A phenylalanine sits on a helix in the middle of the site studied here, with a methionine and small alanines nearby and charged residues around the rim. The target is an EthD domain-containing protein from Exophiala mesophila, and the binder is a nanobody. Every structure and outcome below comes from computational prediction, and no binding has been measured.

Target sequence: MTANPGTIALHVLYPRDETSTFNLEYYLSTHMALAEKAWKEHGLLTYNVIEAPDPKSPYSIATFLTWEARGESGMDGVMAGFASELGKALAEDVPNFSNRTPAVVVGPVKASNSV

Starting nanobody: DVQLVESGGGLVQAGGSLRVSCAASGRTSSIAIMGWFRQAPGKEREFVAAISWSWGITYYADSVKGRFTISRDSAKNTVYLQMNSLKPEDTAVYYCAAQTGSTSWRPSSSSYYDYWGQGTQVTVSS

This is the structural model for those sequences.
Amino acid sequence: MTANPGTIALHVLYPRDETSTFNLEYYLSTHMALAEKAWKEHGLLTYNVIEAPDPKSPYSIATFLTWEARGESGMDGVMAGFASELGKALAEDVPNFSNRTPAVVVGPVKASNSV
Amino acid sequence: DVQLVESGGGLVQAGGSLRVSCAASGRTSSIAIMGWFRQAPGKEREFVAAISWSWGITYYADSVKGRFTISRDSAKNTVYLQMNSLKPEDTAVYYCAAQTGSTSWRPSSSSYYDYWGQGTQVTVSS
């Protein structure tokens, strides 16, 4: 399922600079497997990982995740995922593949269209 | 167990700014969510803002969106509430609260949070 109105999008963006490091193999095989385990019950639906090809891009790796909207706000699922013990473990795993704190953006999808 | 101590409250004129702090000690590694609540005289305690400790994701009550900012310094085990554009109706005792893991998201419920601070008074004069 792609991101649609009535779903929640989570964007995780890893900064690039002269001294940043990122282990993509670990990220894809280990970290994302943990993310699926941690967040499946909380409404995680899909994710896509890209590696930015332009070395001037301020981010090297970006992960785009979609979630079921839950509760009155729509945000209850994704926020319960962040509050869970496995969600906390996921954040603590970051030093195993990156030496930078990711930027995180989360919110309701306001528009989506297929052209 | 987790202990929470608020500080930084005081008297400020309407339109002004103030930052309150909450220092956590004890088993702080168990904290998943930190929140701020407030209680005005004669009113029920109400939710103000929350932050995911490990993820830094924030959530705000509608009455404070755009004026208040919650943030954290995980190295100091401290959460902050920056209050801008203060109004007399923001006058209250501000309480820090901590939640140590849940299968649900109920930020406005007092029962969602396991530990509470003693509060710090914020008074906004006209």

Residues are numbered sequentially along each chain, not by an antibody scheme. Every mutation is in the binder, and each step is compared with the baseline, the best design so far.

## Step 1: A32G, S52V, G101P

Q: A32 in CDR1 rests against target A83. S52 in CDR2 only grazes target F82, and G101 in CDR3 grazes A83. Do A32G, S52V and G101P together improve binding?

A: Yes, predicted binding rises greatly, and this becomes the baseline. The binder shifts: V52 meets target M79, F82 and A83, P101 lies against E85, and G32 loses its contact. Binder W105 gains target A83, while binder I57 leaves target V106. Valine plausibly suits the hydrophobic patch and proline may stiffen CDR3, but this step cannot divide the credit.

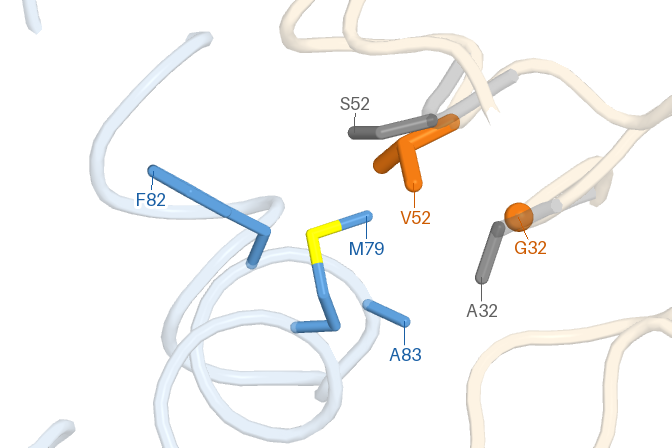
S52V and A32G near target M79, F82 and A83, with old side chains gray, new ones orange and target residues blue. Each close-up shows one of several predicted models, with close polar atoms joined by dashes; a bond that most other predictions lack is treated as absent in the text.

## Step 2: I31L, P101M, S102W

Q: P101 touches target E85, while I31 and S102 have no lasting contact. Does the I31L, P101M, S102W variant enhance binding?

A: No, it sharply reduces predicted binding. W102 reaches target A83, but L31 and M101 hold nothing, and binder W105 loses target A80 and A83. The larger residues may rearrange CDR3, though none can be blamed alone.

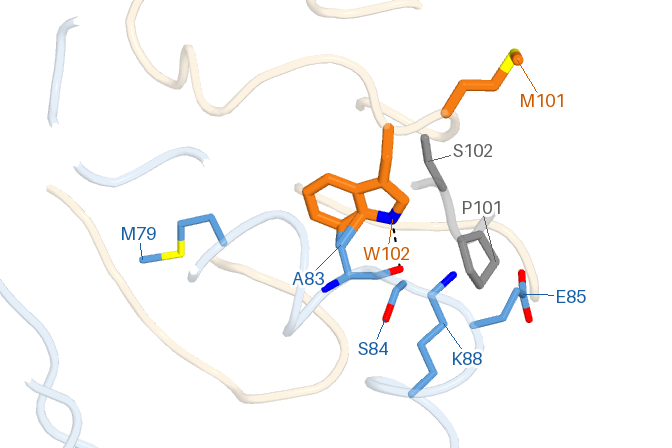
S102W and P101M near target A83, S84 and E85.

## Step 3: V52W

Q: V52 nestles against target M79, F82 and A83. What does V52W do to binding?

A: It severely impairs predicted binding, and the variant has no reliable placement on the target. Tryptophan is hydrophobic too, but its double ring is probably too large for the space valine fills.

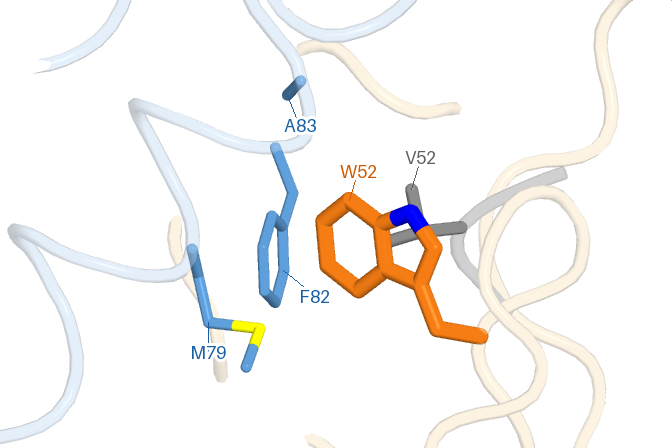
V52W beside target M79, F82 and A83.

## Step 4: Q99A

Q: Q99 in CDR3 makes no lasting contact with the target. What does Q99A do to affinity?

A: It raises predicted affinity, and Q99A joins the baseline. A99 makes no lasting contact either, so the contacts do not explain the gain. An effect on loop shape is one possibility.

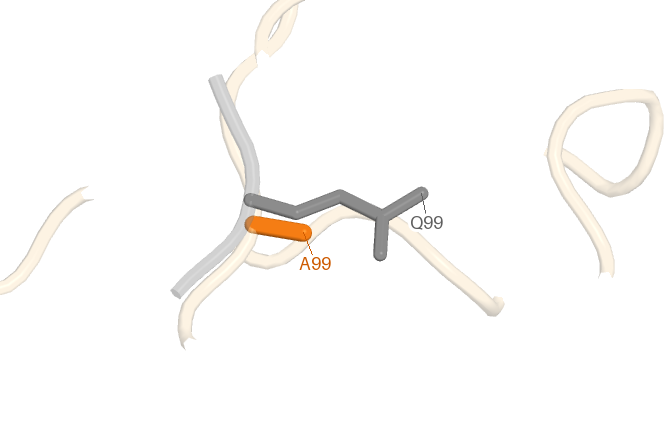
Q99A, with no target residue close enough to draw.

## Step 5: P101Q

Q: In this baseline, P101 lies against target S84 and E85. Could P101Q weaken the interaction?

A: Yes, it is predicted to weaken it. Q101 keeps E85 but loses S84, and the backbone hydrogen bond between binder S102 and target A83 disappears. Proline's ring restricts the backbone, which may hold its neighbour in position for that bond.

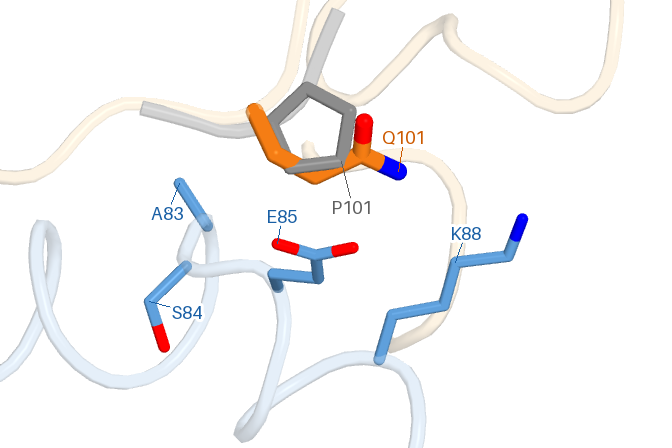
P101Q beside target A83, S84 and E85.

## Step 6: P101K

Q: Imagine changing the same proline, against target S84 and E85, by P101K alone. How does affinity compare?

A: Predicted affinity is far lower. Lysine could in principle pair with E85, yet K101 forms no lasting contact. Binder V52 gains target A83, but S102 and W105 both lose their hold on it. The loop probably misses proline's rigidity, and nearby target K88 may repel the new charge.

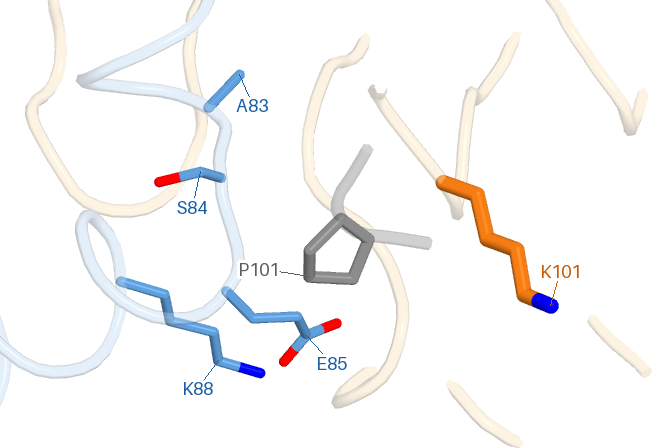
P101K near target S84, E85 and K88.

## Step 7: S104V

Q: Binder S104 in CDR3 just brushes target A80. Does S104V make the nanobody bind better?

A: No, predicted binding stays about the same, and serine is kept. The valine also just brushes A80, so it probably buries little extra surface. A new backbone hydrogen bond from binder S102 to target S84 brings no clear benefit.

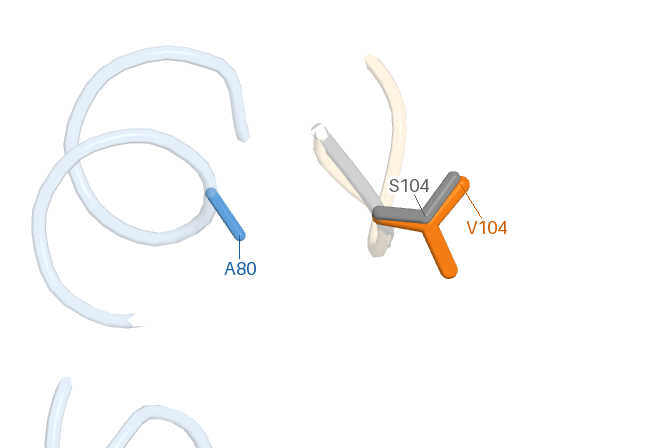
S104V beside target A80.

## Step 8: P101I, T103L, S104T

Q: P101 contacts target S84 and E85, T103 skims H42 and A80, and S104 skims A80. Does the P101I, T103L, S104T variant enhance binding?

A: No, modelled binding falls steeply. I101 retains both of proline's partners, L103 adds only a faint touch on target E41, and T104 stays marginal. However, target A83 loses its bond to binder S102 and its contact with W105. This suggests a disturbed loop, with the cause unresolved among the mutations.

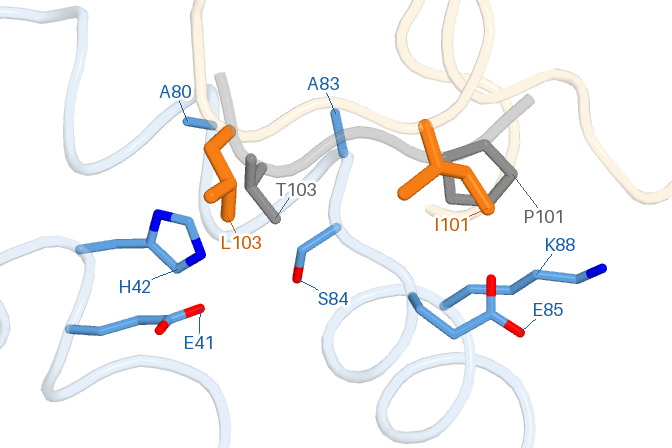
P101I and T103L near target E41, H42, S84 and E85.

## Step 9: V52S

Q: In the current baseline, V52 presses against target F82. What does V52S, a return to the starting residue, do to binding?

A: It greatly impairs predicted binding. S52 hardly reaches F82 and binder S54 loses target K88, although binder Y59 picks up target S73 and M75. This isolates valine's contribution. With serine apparently too small and polar, and tryptophan too bulky, the position seems to need a compact hydrophobic group.

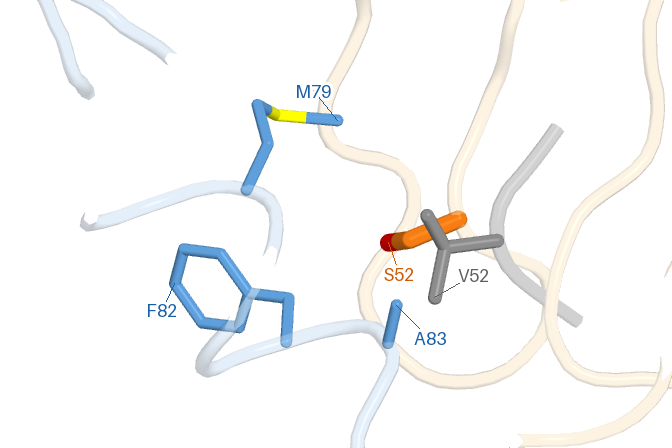
V52S beside target M79, F82 and A83.

## Step 10: S102E

Q: S102 forms a backbone hydrogen bond with target A83. What does S102E do to affinity?

A: It lowers expected affinity. The bond is lost and E102 only grazes target S84, though binder V52 gains A83. Even a backbone bond can depend on the side chain: a longer, charged one may keep the loop from approaching closely.

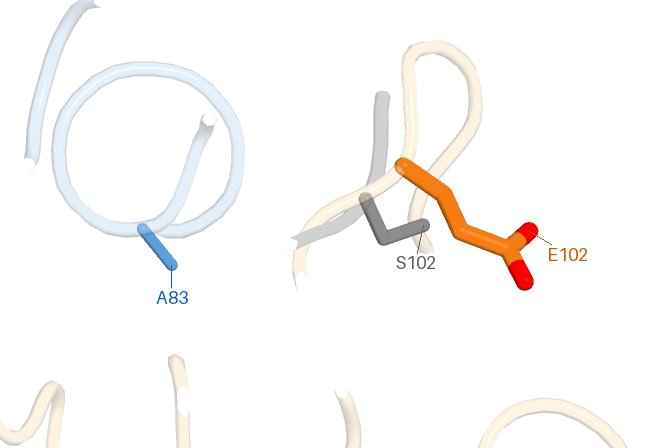
S102E beside target A83.

## Step 11: S54A

Q: S54 in CDR2 leans on target K88. Could S54A weaken the interaction?

A: That is unlikely; predicted binding stays similar, and the baseline keeps serine. A54 leans on K88 too, which suggests that the hydroxyl contributes little.

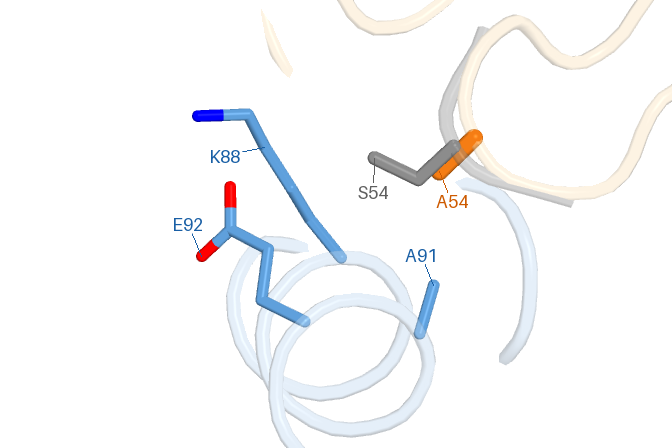
S54A near target K88, A91 and E92.

## Step 12: S29L, I57R, Y112N

Q: The backbone of S29 hydrogen-bonds to target K88, I57 covers M79 and F82, and Y112 brushes A83. How would a version carrying S29L, I57R and Y112N compare?

A: Its predicted affinity is much lower, and no dependable bound arrangement emerges. Putting a charged arginine on the hydrophobic patch is a plausible cause, but the other mutations may contribute.

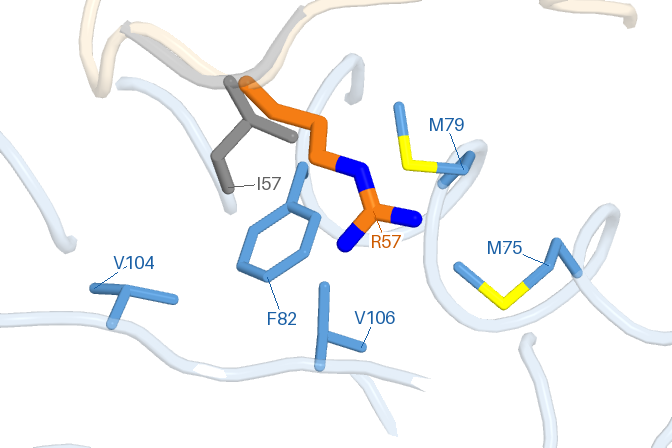
I57R near target M79, F82 and V104, with the variant laid onto the earlier design's pose.

## Step 13: T103Y

Q: T103 lightly touches target H42 and A80. Does T103Y make the nanobody bind better?

A: No, it is predicted to bind far worse. Y103 touches the same residues just as lightly, so the contacts leave the drop unexplained. The large ring may fit poorly in this loop.

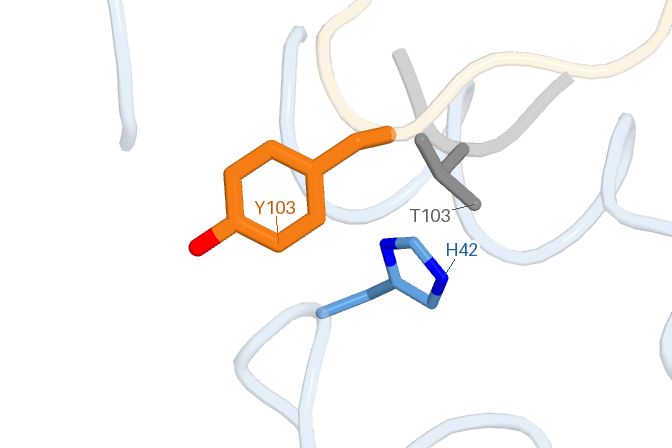
T103Y beside target H42.

## Step 14: S54V, P101H, W105M

Q: S54 meets target K88, P101 meets S84 and E85, and W105 spans D76, M79, A80 and A83. Does the S54V, P101H, W105M variant enhance binding?

A: No, it reduces predicted binding. The binder moves, and M105 lies against target E41 and H42, away from tryptophan's former partners. V54 adds target A91, H101 hydrogen-bonds to E85, V52 gains M79 and A83, and Y59 gains S73. Against that, binder W55 loses target W39 and S102 loses its bond to A83. The new contacts apparently cannot replace the old fit, though no mutation is isolated.

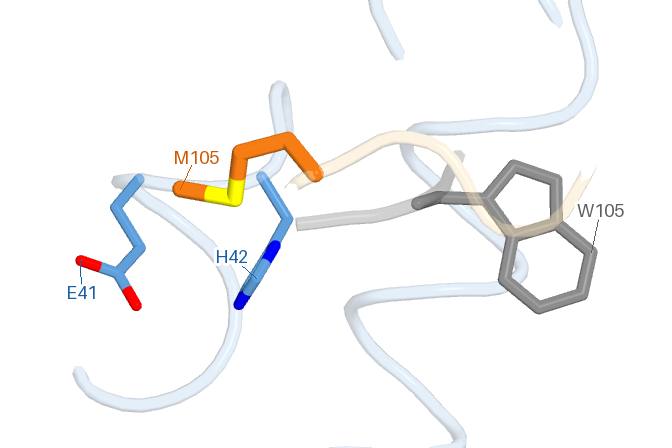
W105M near target E41 and H42, with the old binder laid onto the new pose.

## Step 15: S29A, S54Y, P101I

Q: S29 bonds to target K88 through its backbone, S54 rests on K88, and P101 contacts S84 and E85. What do S29A, S54Y and P101I together do to binding?

A: They impair predicted binding. A29 and Y54 preserve the K88 contacts, and I101 adds K88 to proline's partners. Yet binder S102 and W105 again lose target A83. That echoes other proline replacements, although the accompanying mutations could matter too.

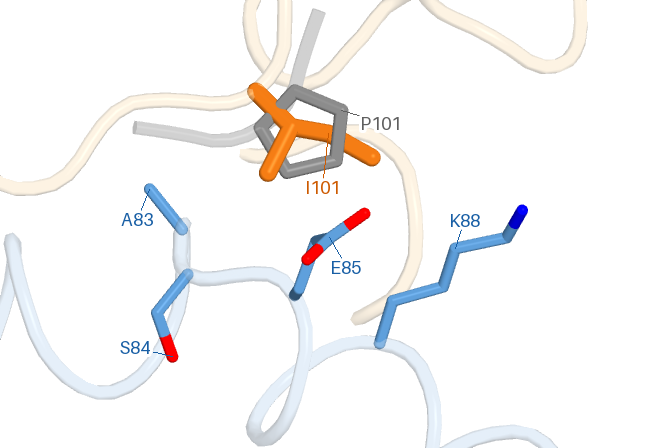
P101I near target A83, S84, E85 and K88.

## What the target wants

The best design is the baseline from step 4, carrying A32G, S52V, Q99A and G101P. It is predicted to bind far better than the start, with a confidently modelled interface.

Final nanobody: DVQLVESGGGLVQAGGSLRVSCAASGRTSSIGIMGWFRQAPGKEREFVAAIVWSWGITYYADSVKGRFTISRDSAKNTVYLQMNSLKPEDTAVYYCAAATPSTSWRPSSSSYYDYWGQGTQVTVSS

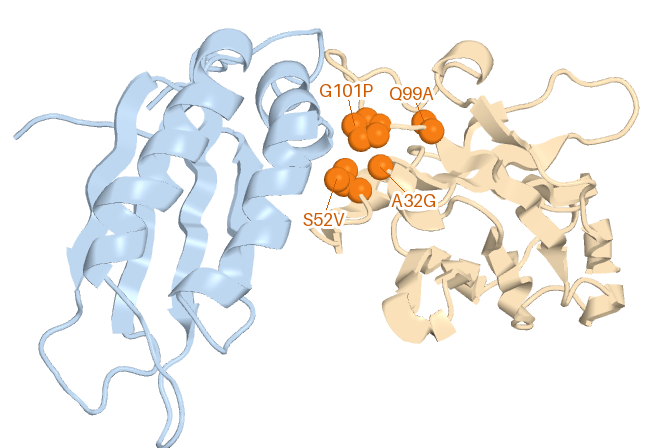
The final complex, with the target pale blue, the binder pale orange and side chains that differ from the start as orange spheres.

The predictions favor hydrophobic cover around target F82. Binder V52 supplies a compact side chain against it, and I57 covers both F82 and M79. Binder W55 spreads over target W39, F82, L90, A91 and V104 and hydrogen-bonds to the backbone of G87, though it is never varied here. Binder W105 lies across target D76, M79, A80 and A83, and binder I33 also meets A83.

In CDR3, the predictions favor alanine at 99, proline at 101 against target S84 and E85, and a small serine at 102 whose backbone bonds to A83. At the rim, binder S29 and S54 hold target K88. Position 54 tolerates alanine and binder position 104 tolerates valine, without gain.

The changes they disfavor are a bulky or small polar residue at 52, any tested replacement of P101, glutamate at 102 and tyrosine at 103. Replacing I57 or W105 also looks risky, although both changes appear only in combinations.